# Mutating a nanobody against a bacterial SnoaL-like domain-containing protein

Target, a SnoaL-like domain-containing protein: MSDKNKAILEEANAAIAEGNNEGFLSCCTDDTEWMFVGDKTLKGKEAVRQYMAMTYIEPPKFMVSNLIAEGNFVTALGDITMKDEDGKAAHYSYCDIWRFRDGKIVELRAFVIKT

Starting nanobody, numbered sequentially: EVQLVESGGGLVQPGGSLRLSCAASGFSILDDVYIHWVRRAPGKGEELVARISPSRGTTYYADSVKGRFTISADISKNTAYLQMNSLRVEDTAVYYCARFYANPHPTLRPSRFSHWGQGTLVTVSS

Backbone model:
Amino acid sequence: MSDKNKAILEEANAAIAEGNNEGFLSCCTDDTEWMFVGDKTLKGKEAVRQYMAMTYIEPPKFMVSNLIAEGNFVTALGDITMKDEDGKAAHYSYCDIWRFRDGKIVELRAFVIKT
Amino acid sequence: EVQLVESGGGLVQPGGSLRLSCAASGFSILDDVYIHWVRRAPGKGEELVARISPSRGTTYYADSVKGRFTISADISKNTAYLQMNSLRVEDTAVYYCARFYANPHPTLRPSRFSHWGQGTLVTVSS
């Protein structure tokens, strides 16, 4: 089951990388939630769809260092470089915790820390 | 200090027109950024309406507004505009102007990496 959830996440992220946001969303429950820890929570698939429309202007590039699966959770670890509020390049480490229910994504808890 | 100030909202009858302005300061709209118009109808979440990147020469429109709304920018005034024609009751919302980075990270976007104006109310009422 945990290896199945890894494969589902990898397939879903590959859809995003190709610009196919609906491909990712098809892997999610209708009540899915994206929790940006320390920031805001997007509740429901429609809220996530609108967030993707606003922020995934170009297909995103995933740079995942490790995938760790146990039970209904898959944790993705990685590093990103992106512009900060001043437009300057900044480096971040992230920990995305994806929770699954019956092979569907029900929750993201995202921790992003500036390094 | 980054600021976005919306103006031009008001009360209008169905079929009418309004032009919203988004005056930007603290950055240039020619930077590698996107200017979004986002609306929030009463009791509803945020909906992306339109986006422009003056530096890339690109625009985007939600299907719900295509053919009725036009986004544009005046670089010399550092201002983006949303021309709204053929307005409908369902276009009633608070309209926000927001700056987003040109190449944001795919799955993680803390809200602190976008800047939002205070919004301007558009009411379409018969």

All structures and binding outcomes here were computed, and none was measured in an experiment.

## Step 1: R51->K + Y101->G

The binder was modified through R51->K + Y101->G, and its predicted affinity fell sharply. In CDR2, lysine kept arginine's hydrogen bond to the target's A53 backbone but left I57. In CDR3, glycine gave up tyrosine's packing along the target's K83, D84 and E85, and its bond to the E85 backbone. Either loss could have mattered. The starting design remained the template, the best design so far and the base for the next step.

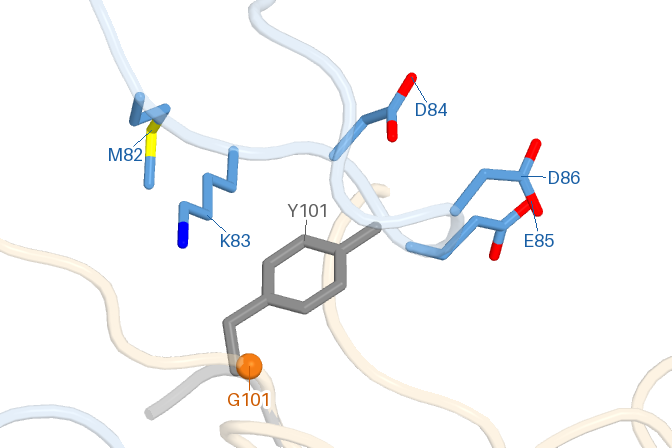
Y101->G beside target residues M82 to D86, with the old side chain gray, the new orange and the target blue. Dashes in these pictures mark polar contacts in a single prediction; the description keeps to bonds found in a majority of the models.

## Step 2: Y34->M + R99->K

Y34->M + R99->K gave a binder predicted to be poorer than the template. Methionine in CDR1 still lay against the target's I57, whereas lysine in CDR3 lost arginine's hydrogen bond to the target's E85 backbone. That suggested a need for arginine's reach, although the two mutations were not separated.

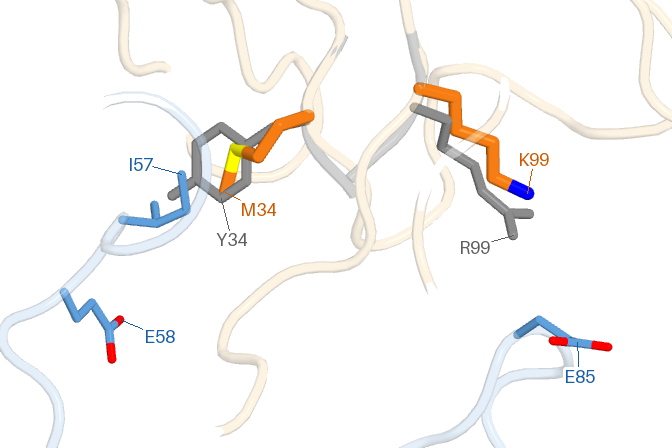
Y34->M + R99->K with the target's I57, E58 and E85.

## Step 3: P104->G

Applied to the template, P104->G was predicted to favor binding. The CDR3 proline had rested on the target's T55, while glycine only grazed P60 and M82. Nearby, the binder's A102, P106 and T107 gained packing against the target's E58, W34 and A110, respectively. A more flexible backbone probably let the loop settle better. This design became the template.

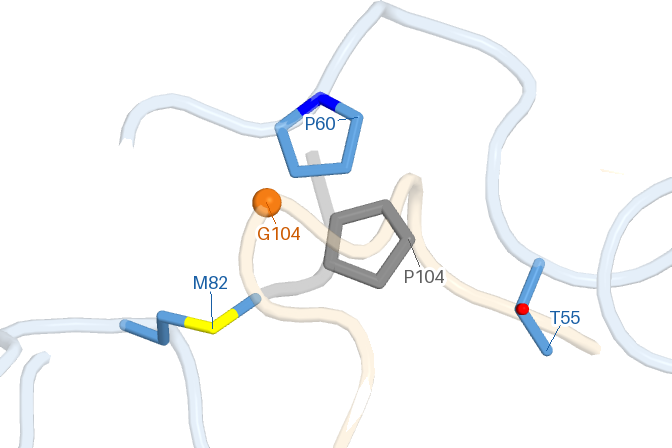
P104->G with the target's T55, P60 and M82.

## Step 4: R51->V

R51->V destabilized the modelled complex. Valine still touched the target's I57, but its nonpolar side chain could not replace arginine's hydrogen bond to the A53 backbone. The binder's framework residues E47 and L48 also lost contacts with the target's Q50.

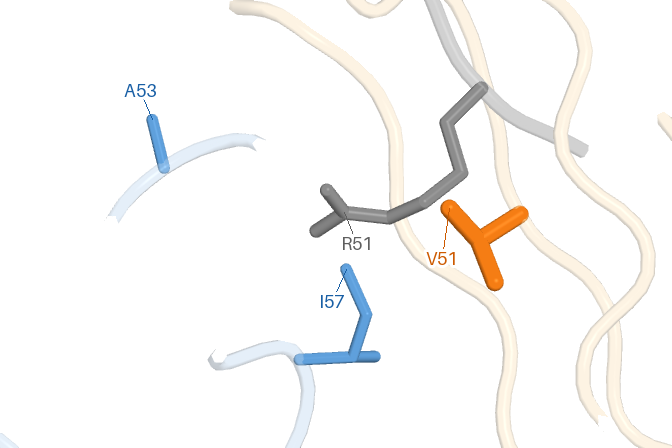
R51->V with the target's A53 and I57.

## Step 5: Y34->A + R51->S + N103->R

With Y34->A + R51->S + N103->R, predicted affinity dropped steeply. The binder's Y34 and R51 had both leaned on the target's I57, and its N103, in CDR3, on the target's M82. The mutant could not be placed reliably, leaving no new contacts to explain the result.

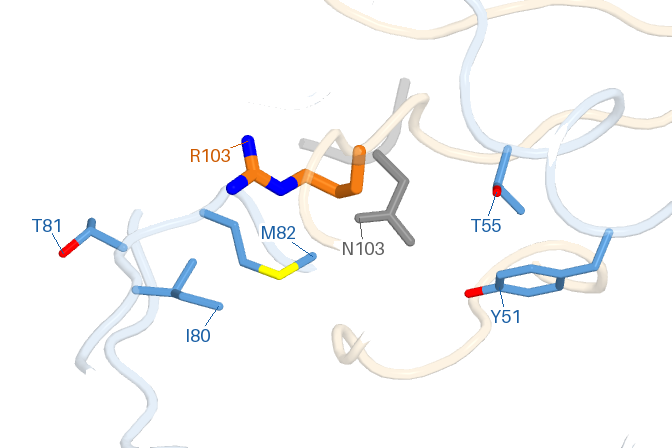
N103->R with the target's Y51, T55, I80 and M82.

## Step 6: R99->G

R99->G yielded a binder expected to be far poorer than the template. Glycine removed the side chain that had bonded to the target's E85 backbone, and no trustworthy binding arrangement emerged. Together with step 2, this suggested that arginine helped anchor CDR3.

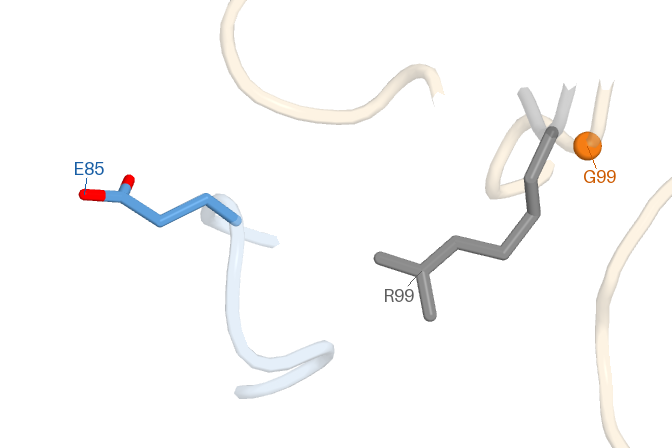
R99->G with the target's E85.

## Step 7: L108->I + R109->P

Introduced into the template, L108->I + R109->P favored binding in the prediction. In CDR3, isoleucine kept the backbone hydrogen bond to the target's Y51 and traded packing on Y92 for I80. Arginine had lain against the target's G38 and D39; proline met F36, D39 and V112. Its compact ring plausibly suited that partly hydrophobic patch, though neither mutation was tested alone. Both were carried forward.

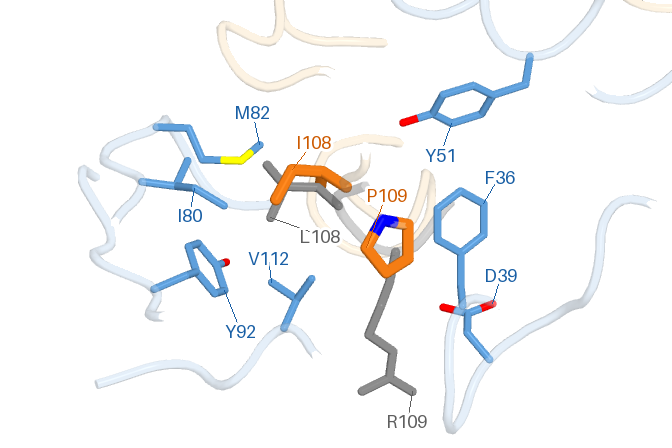
L108->I + R109->P with the target's F36, D39, Y51, I80, Y92 and V112.

## Step 8: I108->L + P110->A + R112->H

The computed outcome of I108->L + P110->A + R112->H was a more stable complex. The restored leucine returned from the target's I80 to Y92, and alanine only brushed the target's Y51, where proline had rested. Histidine kept the main-chain bond with the target's E85 and the packing on Y92, exchanging a hydrogen bond to the V112 backbone for one to Y92. A polar ring may have suited that tyrosine, but the credit could not be divided. This design became the template.

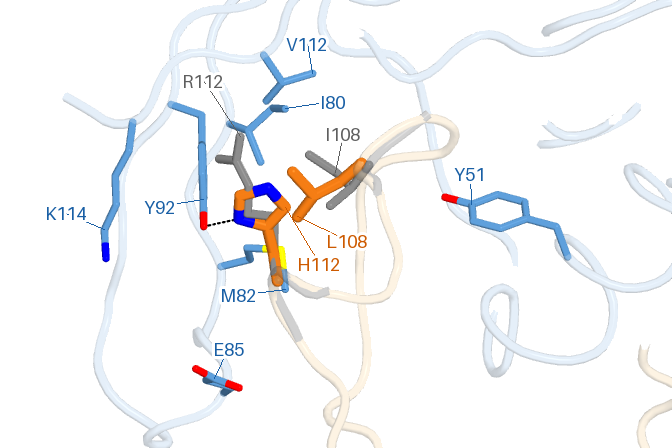
I108->L + R112->H with the target's Y51, I80, E85, Y92 and V112.

## Step 9: H105->V

The binder was altered by H105->V, and its predicted affinity fell. The CDR3 histidine had nestled among the target's F62, I80 and Y94. Valine kept I80 but otherwise met M82 and Y92, suggesting that a short, branched side chain could not span the same aromatic neighbors.

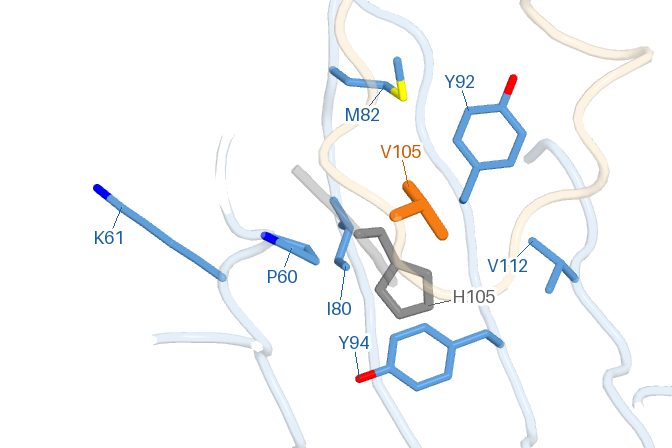
H105->V with the target's I80, M82, Y92 and Y94.

## Step 10: P109->Y

P109->Y made a much poorer predicted binder than the template. Tyrosine kept the target's F36 and D39 and reached K40 and Y51, but left V112. The salt bridge from the binder's E46 to the target's K40 also disappeared. The bulky ring may have displaced its neighbors.

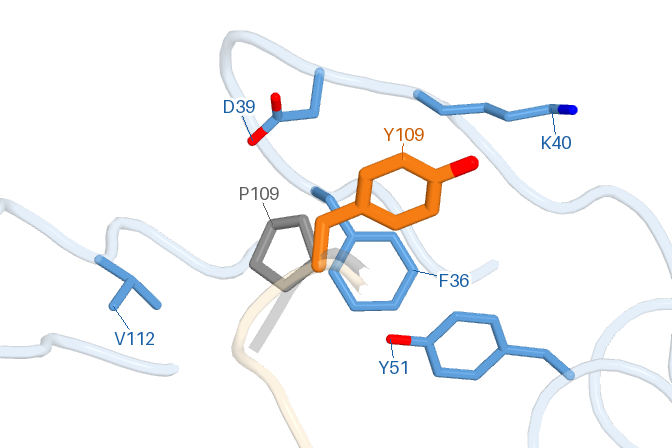
P109->Y with the target's F36, D39, K40, Y51 and V112.

## Step 11: Y34->H

Applied to the template, Y34->H was predicted to disfavor binding. Both rings touched the target's I57, so local contacts offered little explanation. Farther away, a main-chain hydrogen bond between the binder's G104 and the target's K61 was lost.

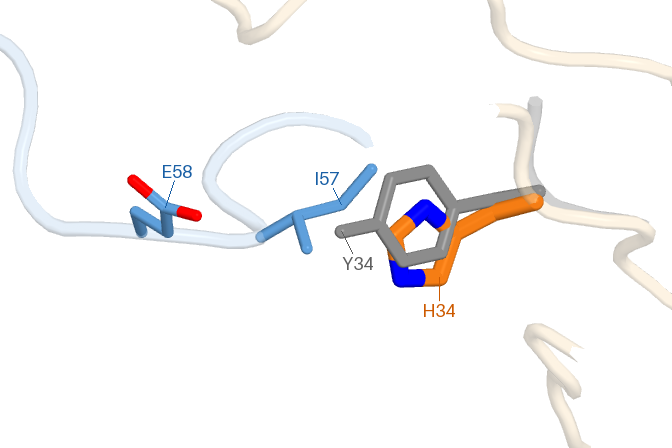
Y34->H with the target's I57 and E58.

## Step 12: R51->N + L108->E

R51->N + L108->E greatly destabilized the modelled complex. Asparagine lost the bond to the target's A53 backbone and scarcely reached I57. Glutamate left the target's Y92 and V112 and sat against I80 and M82, a nonpolar setting where its charge was probably costly.

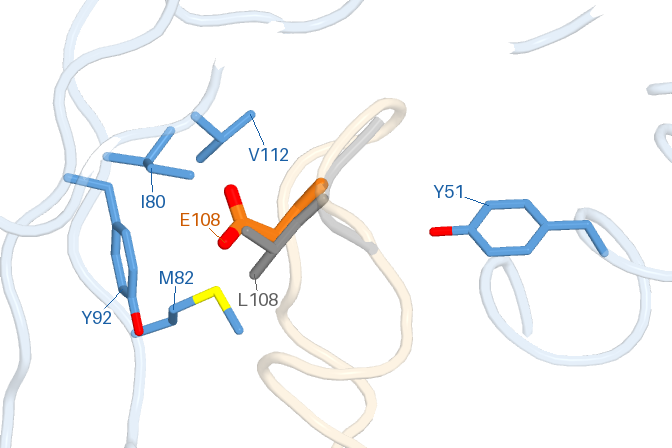
The binder's L108->E with the target's Y51, I80, M82, Y92 and V112.

## Step 13: G104->P + P109->S + S111->D

After G104->P + P109->S + S111->D, predicted affinity fell sharply. Proline, which has no backbone NH, lost glycine's bond with the target's K61 and lay on I80 and M82. Serine at 109 bonded to the target's D39 but left V112. Aspartate at 111 formed a salt bridge with the target's K40, yet replaced a hydrogen bond to D39 with likely charge repulsion. Any of these could have contributed.

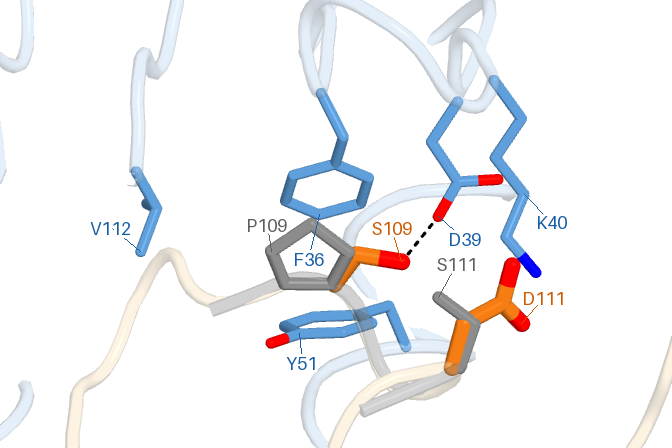
P109->S + S111->D with the target's F36, D39, K40 and V112.

## Step 14: F100->Y + P106->A + A110->S

F100->Y + P106->A + A110->S gave a binder expected to be weaker than the template. Position 100 stayed on the target's M54, and position 110 remained marginal. Alanine at 106 kept the backbone bonds to the target's Y51 and Y56 but lost K61, so proline's packing or rigidity may have been missed.

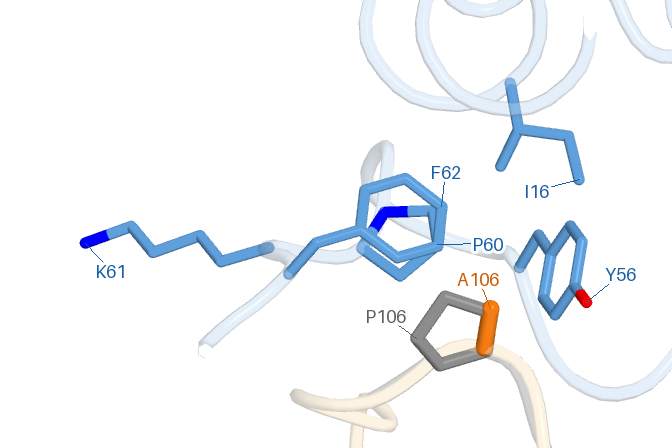
P106->A with the target's Y56, P60, K61 and F62.

## Step 15: Y101->T

In the template, Y101->T disfavored predicted binding. Threonine made a hydrogen bond to the target's D84 backbone, which apparently did not compensate for tyrosine's broad coverage of K83, D84, E85 and G87.

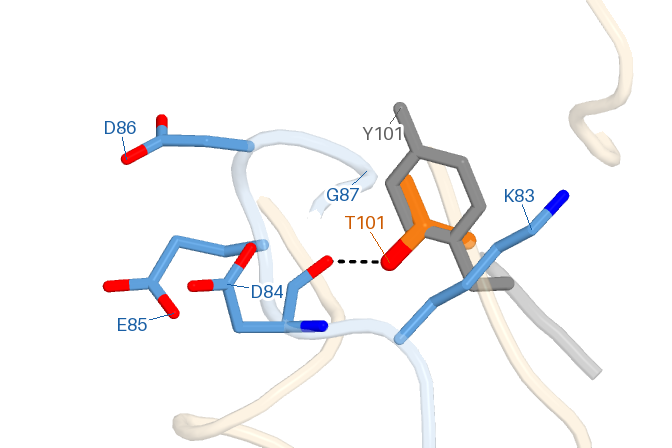
Y101->T with target residues K83 to G87.

## Step 16: Y34->F + G104->W

The computed outcome of Y34->F + G104->W was a less stable complex. Phenylalanine preserved the contact with the target's I57. Tryptophan lost the main-chain bond with the target's K61 and only skimmed P60, consistent with a loop shape that preferred glycine.

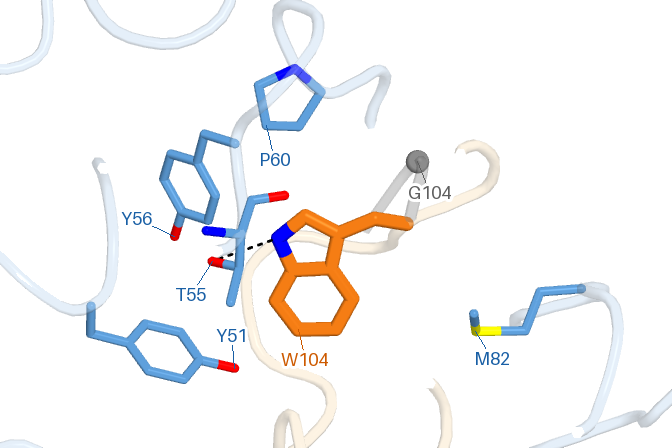
G104->W with the target's T55, Y56, P60 and M82.

## Step 17: R56->K + Y101->L + T107->Q

The binder was changed through R56->K + Y101->L + T107->Q, and its predicted affinity declined. Lysine in CDR2 lost the salt bridge to the target's E58, and leucine hardly met the target's K83 and E85. Threonine had bonded to the target's D96 amid W34, F62, W98 and L108; glutamine, perhaps too long for that pocket, touched only F62 and Y94. No single cause could be isolated.

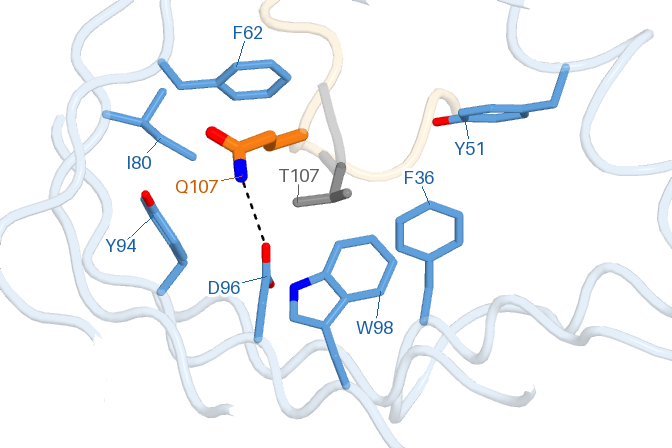
T107->Q with the target's F62, Y94, D96 and W98.

## The final design

The best design was the template from step 8, carrying P104->G + R109->P + P110->A + R112->H. It was predicted to bind far better than the start, with a confidently modelled interface.

Final sequence: EVQLVESGGGLVQPGGSLRLSCAASGFSILDDVYIHWVRRAPGKGEELVARISPSRGTTYYADSVKGRFTISADISKNTAYLQMNSLRVEDTAVYYCARFYANGHPTLPASHFSHWGQGTLVTVSS

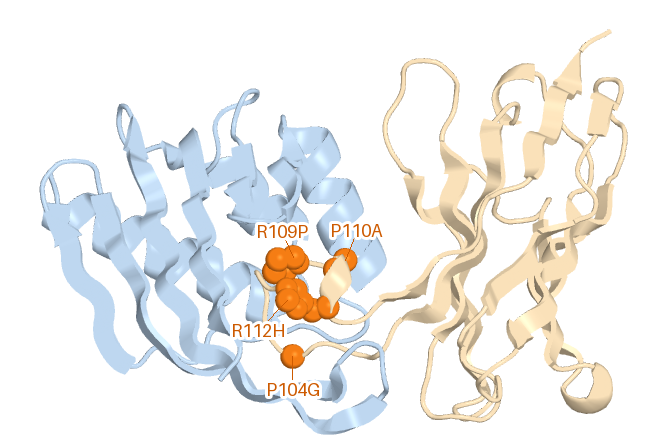
The final complex, with the target pale blue, the binder pale orange and side chains differing from the start as orange spheres.

## What this target wants from a binder

The predictions favored a CDR3 fitted closely to the target's aromatic and hydrophobic residues, with flexible glycine at binder position 104, histidine at 105, proline at 106 and 109, and an aliphatic side chain at 108. Compact polar residues supplied hydrogen bonds: the binder's T107, S111 and H112 paired with the target's D96, D39 and Y92, respectively. Several of these preferences rested on combined mutations.

Around that core, the predictions favored arginines at binder positions 51, 56 and 99, reaching the target's A53, E58 and E85, and tyrosines at 34 and 101, covering the target's I57 and the stretch around D84. They argued against shortening those arginines, replacing those tyrosines, adding bulky aromatics at 104 or 109, or placing negative charge at 108 or 111.